The target is the ribosomal protein S18 acetylase RimI.

Target sequence: MEIFRATEITEDIVTAFGELIPQLCPSCKPPSKKDLDEIVHSENTVLFLAREKEVIGALTLVFYRIPTGIKVWVEDVVVDESMRGKGIAKQLTQHAIDFAANRGVSQIDLTSSPTRIAANKLYQKLGFEKRDTNAYRIKL

Starting binder sequence: QFDIDPANFTEADYQRLLAVARAGSGYSESFRQAVVDLADALLPEGDDFDTDDPEIVIALLEEFRRRLQ

Backbone model:
């Protein structure tokens, strides 16, 4: 199994996201090749993929600059159902942590629903700390 | 071997699996697969995990038990 940064989008990657996104977000439309191309060519995103024969896992790292500094977030961590239980999400997340650390980033943020027991335990084992803060949403 | 039916997971099943998890080392493939099958049936979030980590396995078993209620 190989974990790597995607810098170009091939048809096998598009097919893989067609399978992965419904598992992550059943109500979401899977990304087109154009959507994925925009992601990997953006200066603000890094897309990490896990591949055996096929792409079976993904993680997105998001970078953005605001007046208080550079923020970095983990988004859209997913591993194919057939490959779960093998610690692939742990490997993807560790890879992203190492990537950011090598570039001088001092912290990475994420959010996770309290009901996601497995994911929350994984993040704590990797060294993420629960933040004492609120998350708010407004629907428009 | 763990003959667990994810559709009919019971308190007795939980206690058997918990006893193995608390032993804390060298989980069999049968045990790991039982945990994966239960996660697939009971956890709609679809998160990945590491069946080699006893702390994670125990936390998952506790969540499986909670969802029986």
């Amino acid at each position: 199994m190989e974990i790597f940064r995607a810098t170009e989008i091939t048809e096998d990657i598009v097919t893989a996201f067609g399978e992965l996104i419904p598992q992550l977000c059943p109500s979401c439309k899977p990304p087109s090749k154009k959507d994925l191309d925009e992601i990997v060519h953006s200066e603000n995103t890094v897309l990490f993929l896990a591949r055996e024969k096929e792409v079976i896992g993904a993680l997105t790292l998001v970078f953005y600059r605001i007046p208080t500094g550079i923020k970095v977030w983990v988004e859209d961590v997913v591993v194919d159902e057939s490959m779960r239980g093998k610690g692939i999400a742990k490997q993807l997340t560790q890879h992203a942590i190492d990537f950011a650390a090598n570039r001088g980033v001092s912290q990475i943020d994420l959010t996770s629903s309290p009901t996601r027991i497995a994911a929350n335990k994984l993040y704590q084992k990797l060294g993420f700390e629960k933040r004492d803060t609120n998350a708010y949403r407004i629907k428009l | 071997q763990f003959d667990i039916d994810p559709a009919n997971f019971t308190e007795a099943d939980y206690q058997r699996l918990l006893a193995v998890a608390r032993a804390g080392s060298g989980y069999s493939e049968s045990f790991r697969q039982a945990v994966v099958d239960l996660a697939d049936a009971l956890l709609p979030e679809g998160d990945d995990f590491d069946t080699d980590d006893p702390e994670i396995v125990i936390a998952l078993l506790e969540e499986f038990r909670r969802r029986l209620q």

All structures and binding effects described here are computed, and none has been measured.

## Mutant 1

The combination E45→L, D53→P, A59→H and E63→I is strongly disfavored by the calculation, so the starting design remains the current lead. In that design, loop residue E45 hydrogen-bonds to target T115 and loop residue D53 forms a salt bridge with target K125. On helix 3, A59 and E63 lie against target K121 and I117. The mutant cannot be placed reliably, and no single mutation can be blamed.

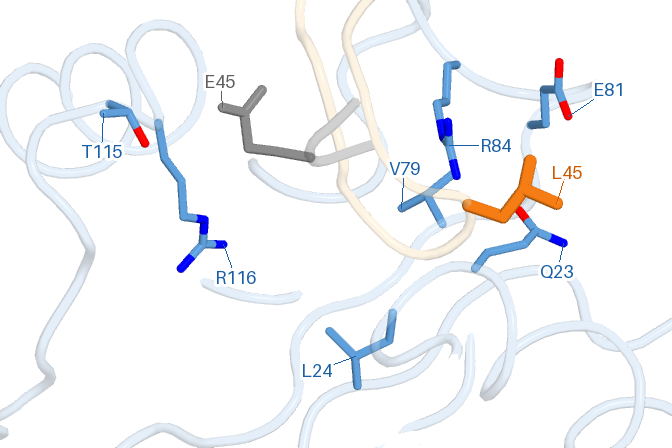
E45→L overlaid on the lead's pose near target T115 and R116, with the old side chain gray, the new one orange and target residues blue. The close-ups each come from a single predicted structure, whose polar contacts are dashed; the discussion ignores those that don't recur across predictions.

## Mutant 2

V36→Y, in helix 2, is computed to be very unfavorable. The valine only grazes target R84 and G85, and with tyrosine no dependable binding mode emerges. There may be too little room for an aromatic ring beside this target loop.

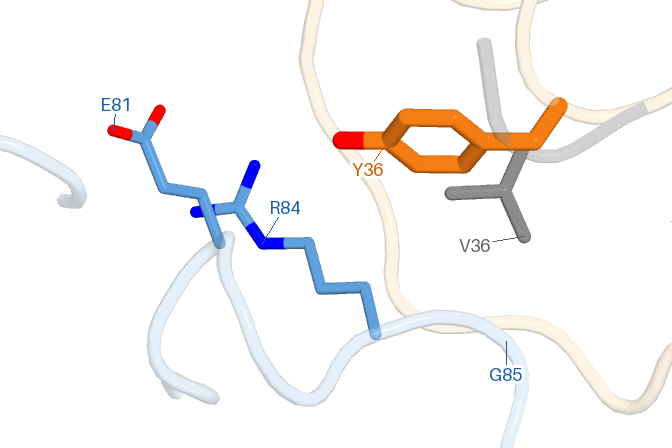
V36→Y with target E81, R84 and G85.

## Mutant 3

With the loop mutation D48→M, predicted binding is reduced. The aspartate hydrogen-bonds to the backbone of target G85, I88 and A89, where a loop runs into a helix, and also contacts V79 and R84. Methionine keeps only the R84 contact, and the binder shifts. A carboxylate suits the exposed backbone NH groups typical of a helix start, which probably explains why a nonpolar replacement does poorly.

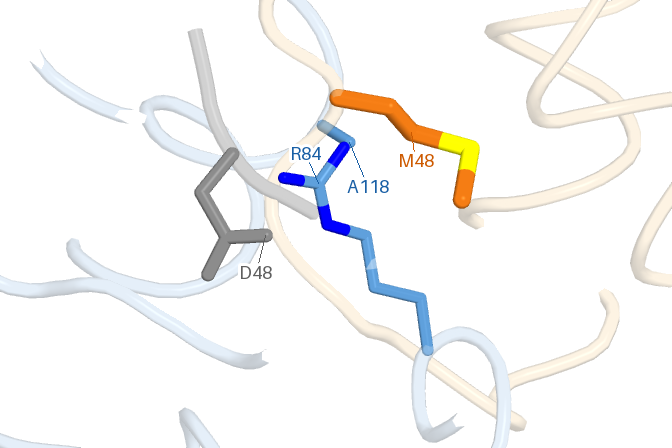
D48→M with target R84 and A118, the old binder overlaid on the new pose.

## Mutant 4

The modelled interface deteriorates with F49→V. This loop phenylalanine rests against target G85 and A118, while its backbone hydrogen-bonds to that of target K86 and G87. Valine makes a backbone bond to G85 instead, and binder T51 loses its own backbone-to-backbone bond there. New salt bridges to target R84 and K90 do not compensate. The ring may help hold the binder loop in register.

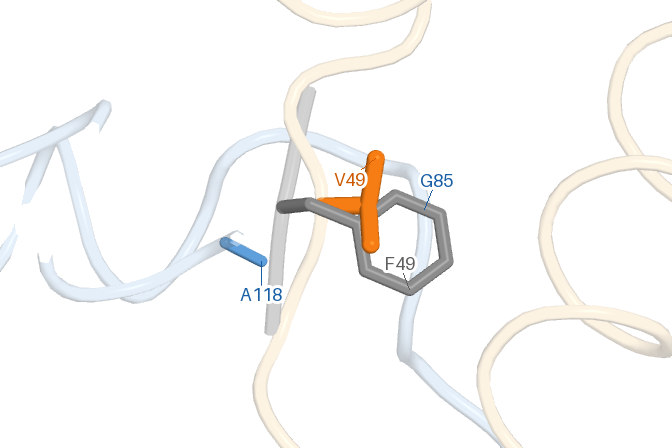
F49→V with target G85 and A118.

## Mutant 5

The D48→S mutant is expected to be a much weaker binder. No reliable complex is obtained. Serine is polar, but it is shorter than aspartate and uncharged, so it probably cannot engage the backbone of target G85, I88 and A89 at once.

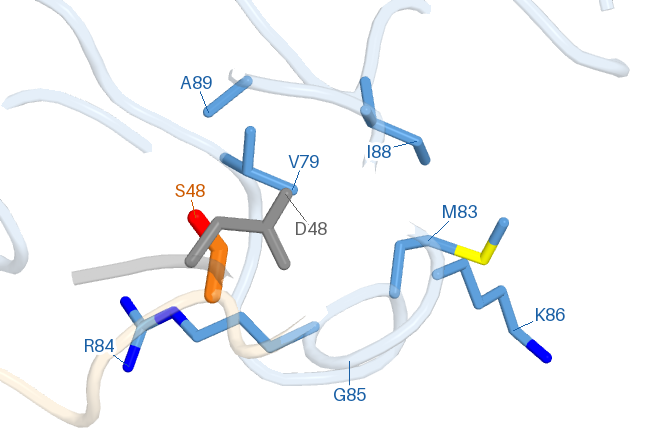
D48→S overlaid on the lead's pose near target G85, I88 and A89.

## Mutant 6

Together, E45→Q, D47→Y, D50→L and A59→Q sharply reduce predicted binding. In the lead's loop, E45 bonds to target T115, D47 pairs with target R116 and D50 touches target G87, while helix 3 residue A59 meets target K121. The mutant's position is uncertain. Removing three acids beside a basic surface is a plausible cause, although their effects are not separated.

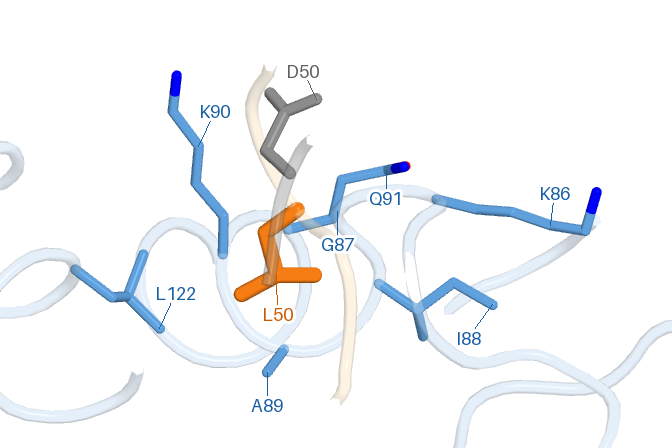
D50→L overlaid on the lead's pose near target K86, G87 and K90.

## Mutant 7

F49→N is computed to be highly unfavorable. The ring that met target G85 and A118 gives way to a small amide, and the binder finds no well-defined position. As with valine, the result suggests that the backbone bonds of this loop need support from a large nonpolar side chain.

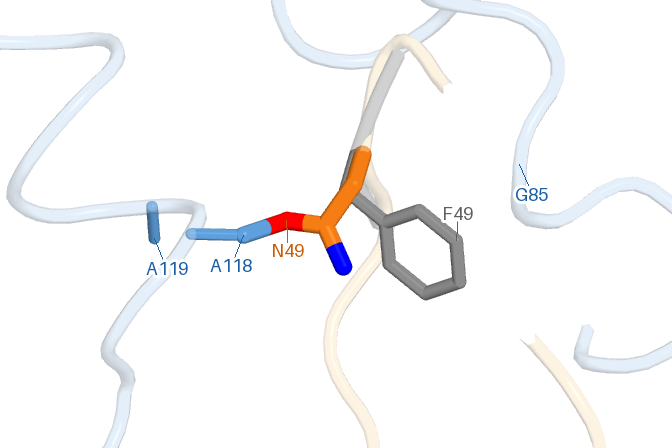
F49→N with target G85, A118 and A119.

## Mutant 8

The pair D40→N and E45→D is favored by the calculation, and this mutant becomes the current lead. On helix 2, D40 sat near the like-charged target E81, whereas asparagine hydrogen-bonds to the E81 backbone and to target R84. In the loop, the shorter D45 still touches target R116 but loses the bond to T115. Binder E55 also gains a salt bridge to target K121. Relief of charge repulsion is a likely contribution, though neither mutation is tested alone.

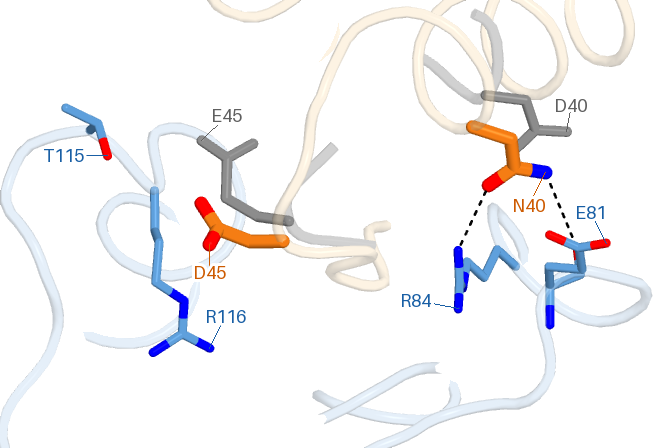
D40→N and E45→D with target E81, R84, T115 and R116.

## Mutant 9

Predicted binding is improved by R66→A, in helix 3, and the mutation is carried forward. Neither side chain makes lasting contact with the target, so the effect appears indirect. Binder I56 gains contact with target L122, and A59 with target I117 and A118, while binder D47 and F49 give up some packing. Helix 3 may be settling more closely against the target helix.

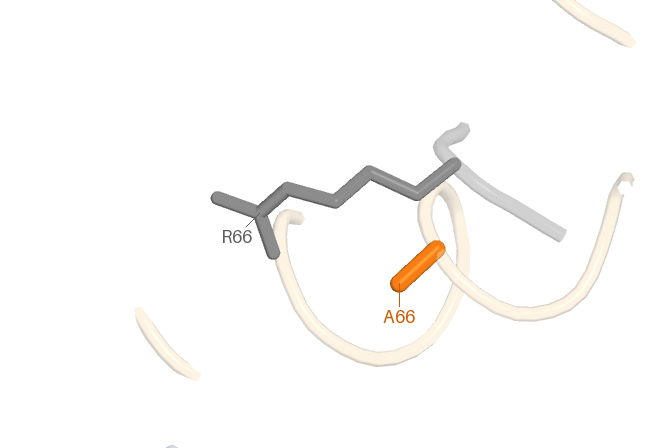
R66→A, with no target residue close enough to be drawn.

## Mutant 10

The modelled interface improves with V20→I, A23→S, G26→P and N40→A, and all four enter the current lead. The first two lie in helix 1 and the third in a loop, none in sustained contact with the target. A40 gives up the asparagine's hydrogen bonds to target E81 and R84, so those bonds appear dispensable. Binder E55 gains packing against target K125, but the contacts do not clearly explain the improvement.

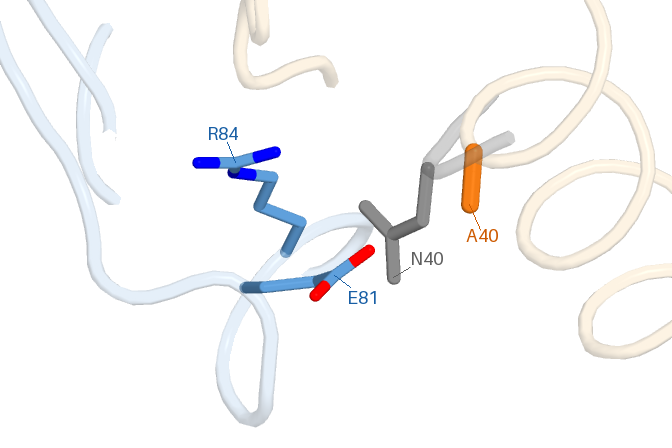
N40→A with target E81 and R84.

## Mutant 11

Introducing P44→D, A59→E, L60→A and E63→L is computed to be strongly unfavorable. Loop residue P44 has no regular contact, but the other three form the face of helix 3 that meets target I117, A118 and K121. E63 now also hydrogen-bonds to the backbone of I117 and A118 in the lead. The mutant has no trustworthy placement, perhaps because it disrupts both this packing and the polar anchor.

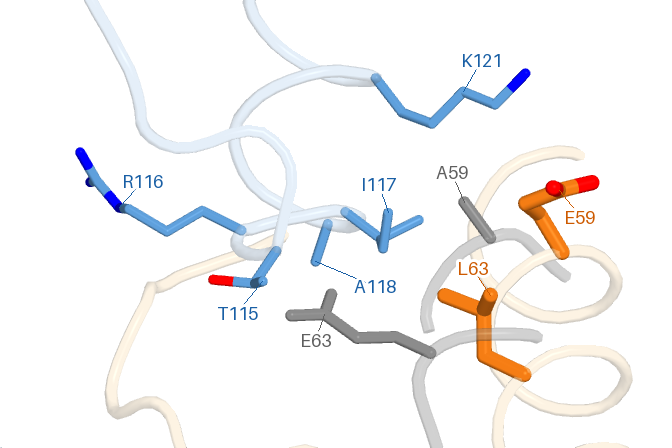
A59→E and E63→L with target R116, I117, A118 and K121.

## Mutant 12

E63→G is disfavored by the calculation. The glutamate lies along target R116 and I117 and bonds to the backbone at the start of the target helix, while glycine only brushes I117. Binder E55, I56 and A59 lose contacts too, despite gains in the loop. Glutamate therefore seems to secure helix 3, although glycine may also destabilize that helix.

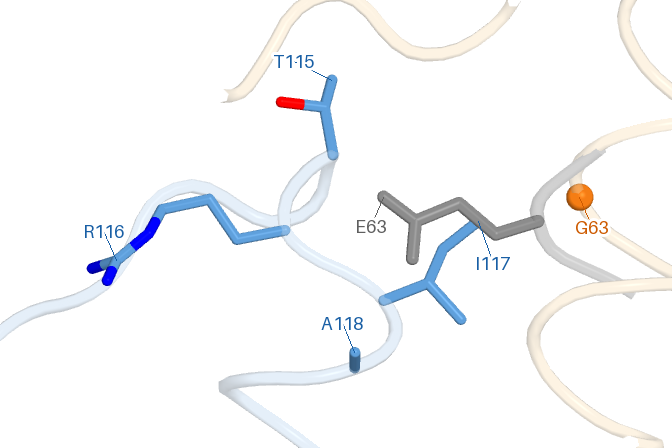
E63→G with target R116, I117 and A118.

## Mutant 13

With E63→H, the design is expected to be a far weaker binder. Histidine still touches target I117 but makes neither backbone hydrogen bond, and binder I56 loses contact with target K121 and L122. Filling the space is apparently insufficient, and the site seems to need the carboxylate.

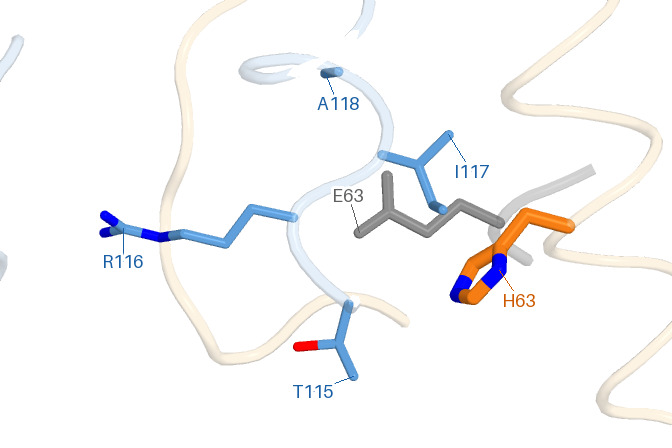
E63→H with target R116, I117 and A118.

## Mutant 14

Predicted binding is reduced by L60→E with R67→V, both in helix 3. Glutamate retains the leucine's contact with target A118, and valine loses a marginal contact with target T115. A charge against the alanine methyl group could be costly, but the two mutations cannot be told apart here.

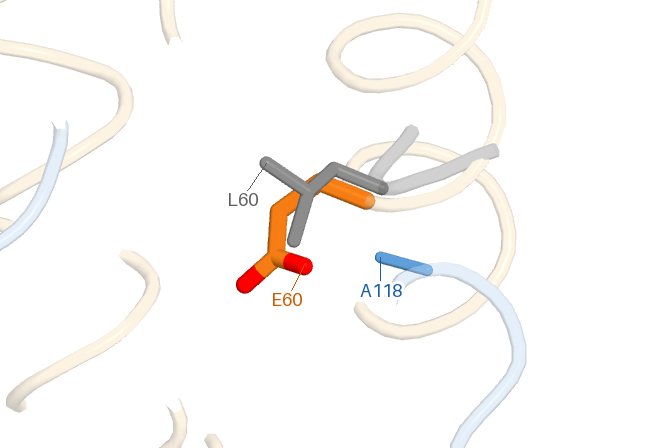
L60→E with target A118.

## Mutant 15

The modelled interface deteriorates severely with T51→W, D53→R, E55→Q and I56→F. In the lead, loop residue T51 hydrogen-bonds to target G85, and D53 and E55 both form salt bridges with target K125. I56, in helix 3, sits against target K121, L122 and K125. The mutant cannot be positioned with any certainty. Lost charge pairing and added bulk could both contribute.

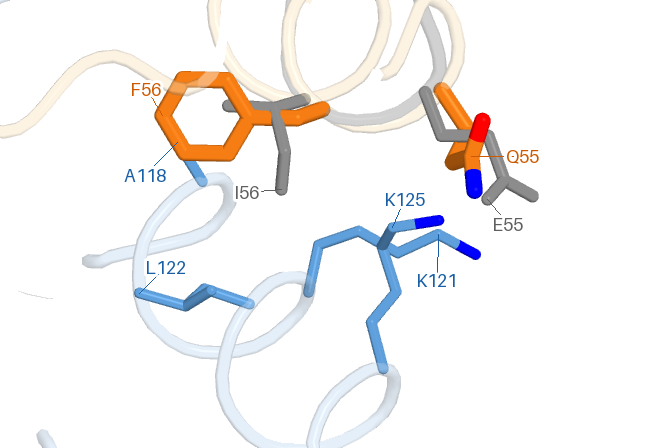
E55→Q and I56→F overlaid on the lead's pose near target K121, L122 and K125.

## Mutant 16

A66→V leaves predicted binding essentially unchanged, and the current lead keeps alanine. Valine adds only a glancing contact with target I117. This peripheral position on helix 3 appears to accept either small nonpolar residue.

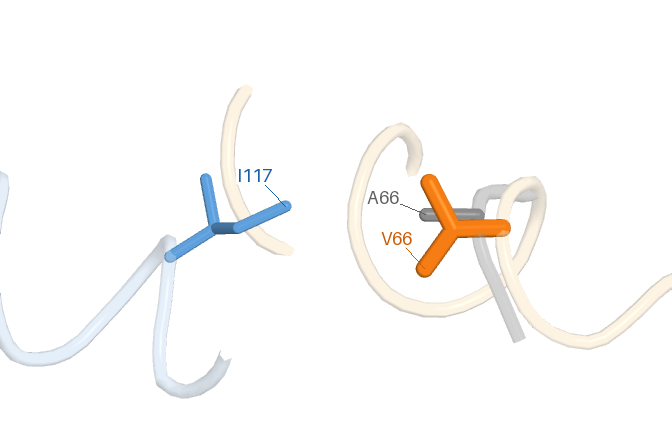
A66→V with target I117.

## Mutant 17

The set G46→E, F49→T, A59→I and L60→W is heavily disfavored by the calculation. Loop residue G46 bonded through its backbone to target R84, whereas E46 bonds to the backbone of target I117, A118 and A119. T49 keeps backbone bonds to target K86 and G87 but loses contact with G85. On helix 3, I59 and W60 retain their predecessors' partners. E46 may compete with binder E63 for the same helix start, but its role is not isolated.

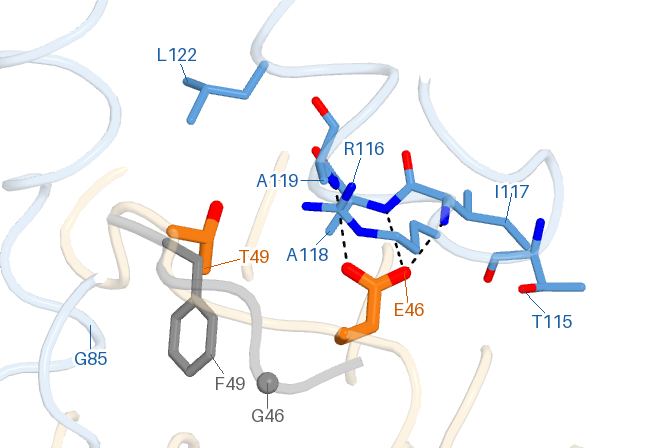
G46→E and F49→T with target G85 and R116 through A119.

## Mutant 18

D48→G, T51→L, D53→L and E63→L together greatly reduce predicted binding. They remove the side chains that bond to the target backbone around G85 and I117, along with a salt bridge to target K125. No credible binding mode remains, consistent with the single mutations at binder positions 48 and 63.

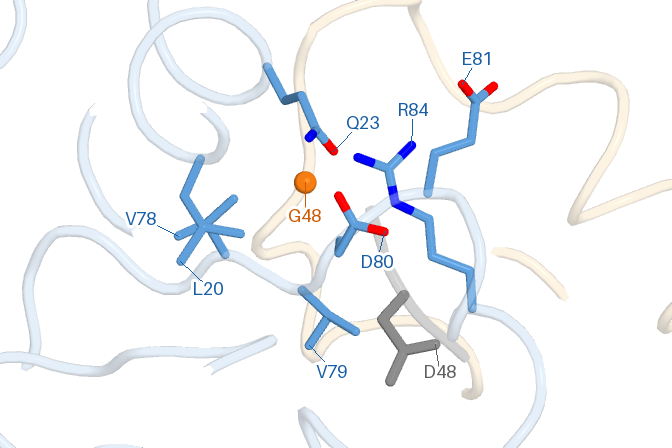
D48→G overlaid on the lead's pose near target V79, E81 and R84.

## Mutant 19

L60→F, in helix 3, is computed to be markedly unfavorable. Phenylalanine touches target A118 as leucine does, and binder E55 loses its packing against target K125. This small contact change does not account for so large an effect. The ring may fit poorly between the helices.

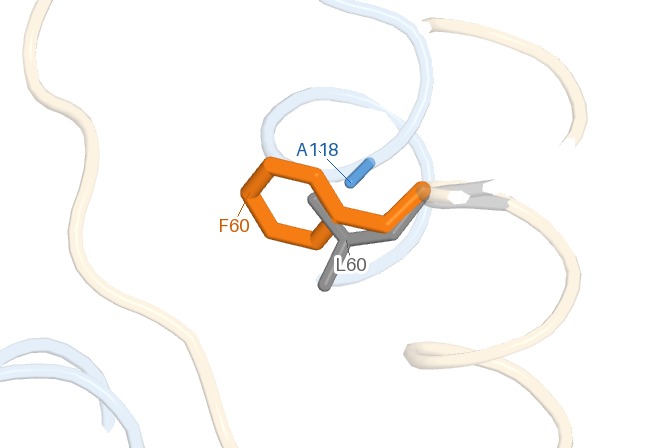
L60→F with target A118.

## The design and its interface

The best design is mutant 10, which is predicted to bind far better than the start and has a confidently modelled interface. It carries V20→I, A23→S, G26→P, D40→A, E45→D and R66→A.

Final binder sequence: QFDIDPANFTEADYQRLLAIARSGSPYSESFRQAVVDLAAALLPDGDDFDTDDPEIVIALLEEFRARLQ

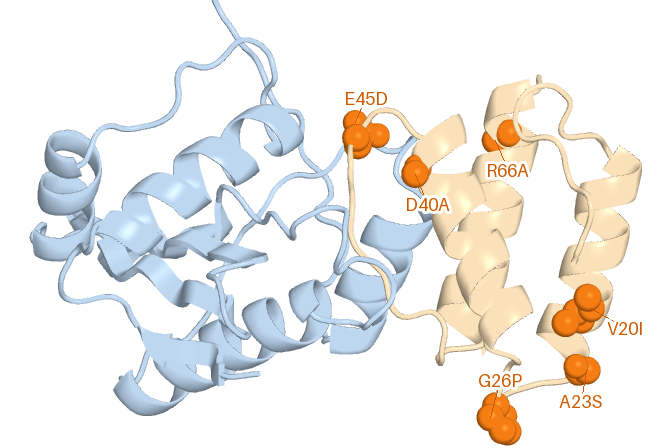
The final complex, with the target pale blue, the binder pale orange and side chains that differ from the start as orange spheres.

The predictions favor a binder with two carboxylate anchors on the target backbone: D48 at target G85, I88 and A89, and E63 at target I117 and A118. They also favor phenylalanine at binder position 49, where the loop backbone pairs with target G85 to G87, and leucine at position 60, against target A118. Every single substitution tried at these four positions reduces predicted binding.

Around them, the favored design places binder G46 and T51 against the target loop, I56 and A59 against the target helix, and the acids D47, D53 and E55 opposite target R116 and K125. These positions are mutated only in groups, so their individual needs are less certain.

The calculations favor a small nonpolar residue over arginine at binder position 66 and, more tentatively, a neutral residue at position 40 near target E81. They argue against aromatic bulk at positions 36 and 60, and against trading the acidic anchors for neutral side chains.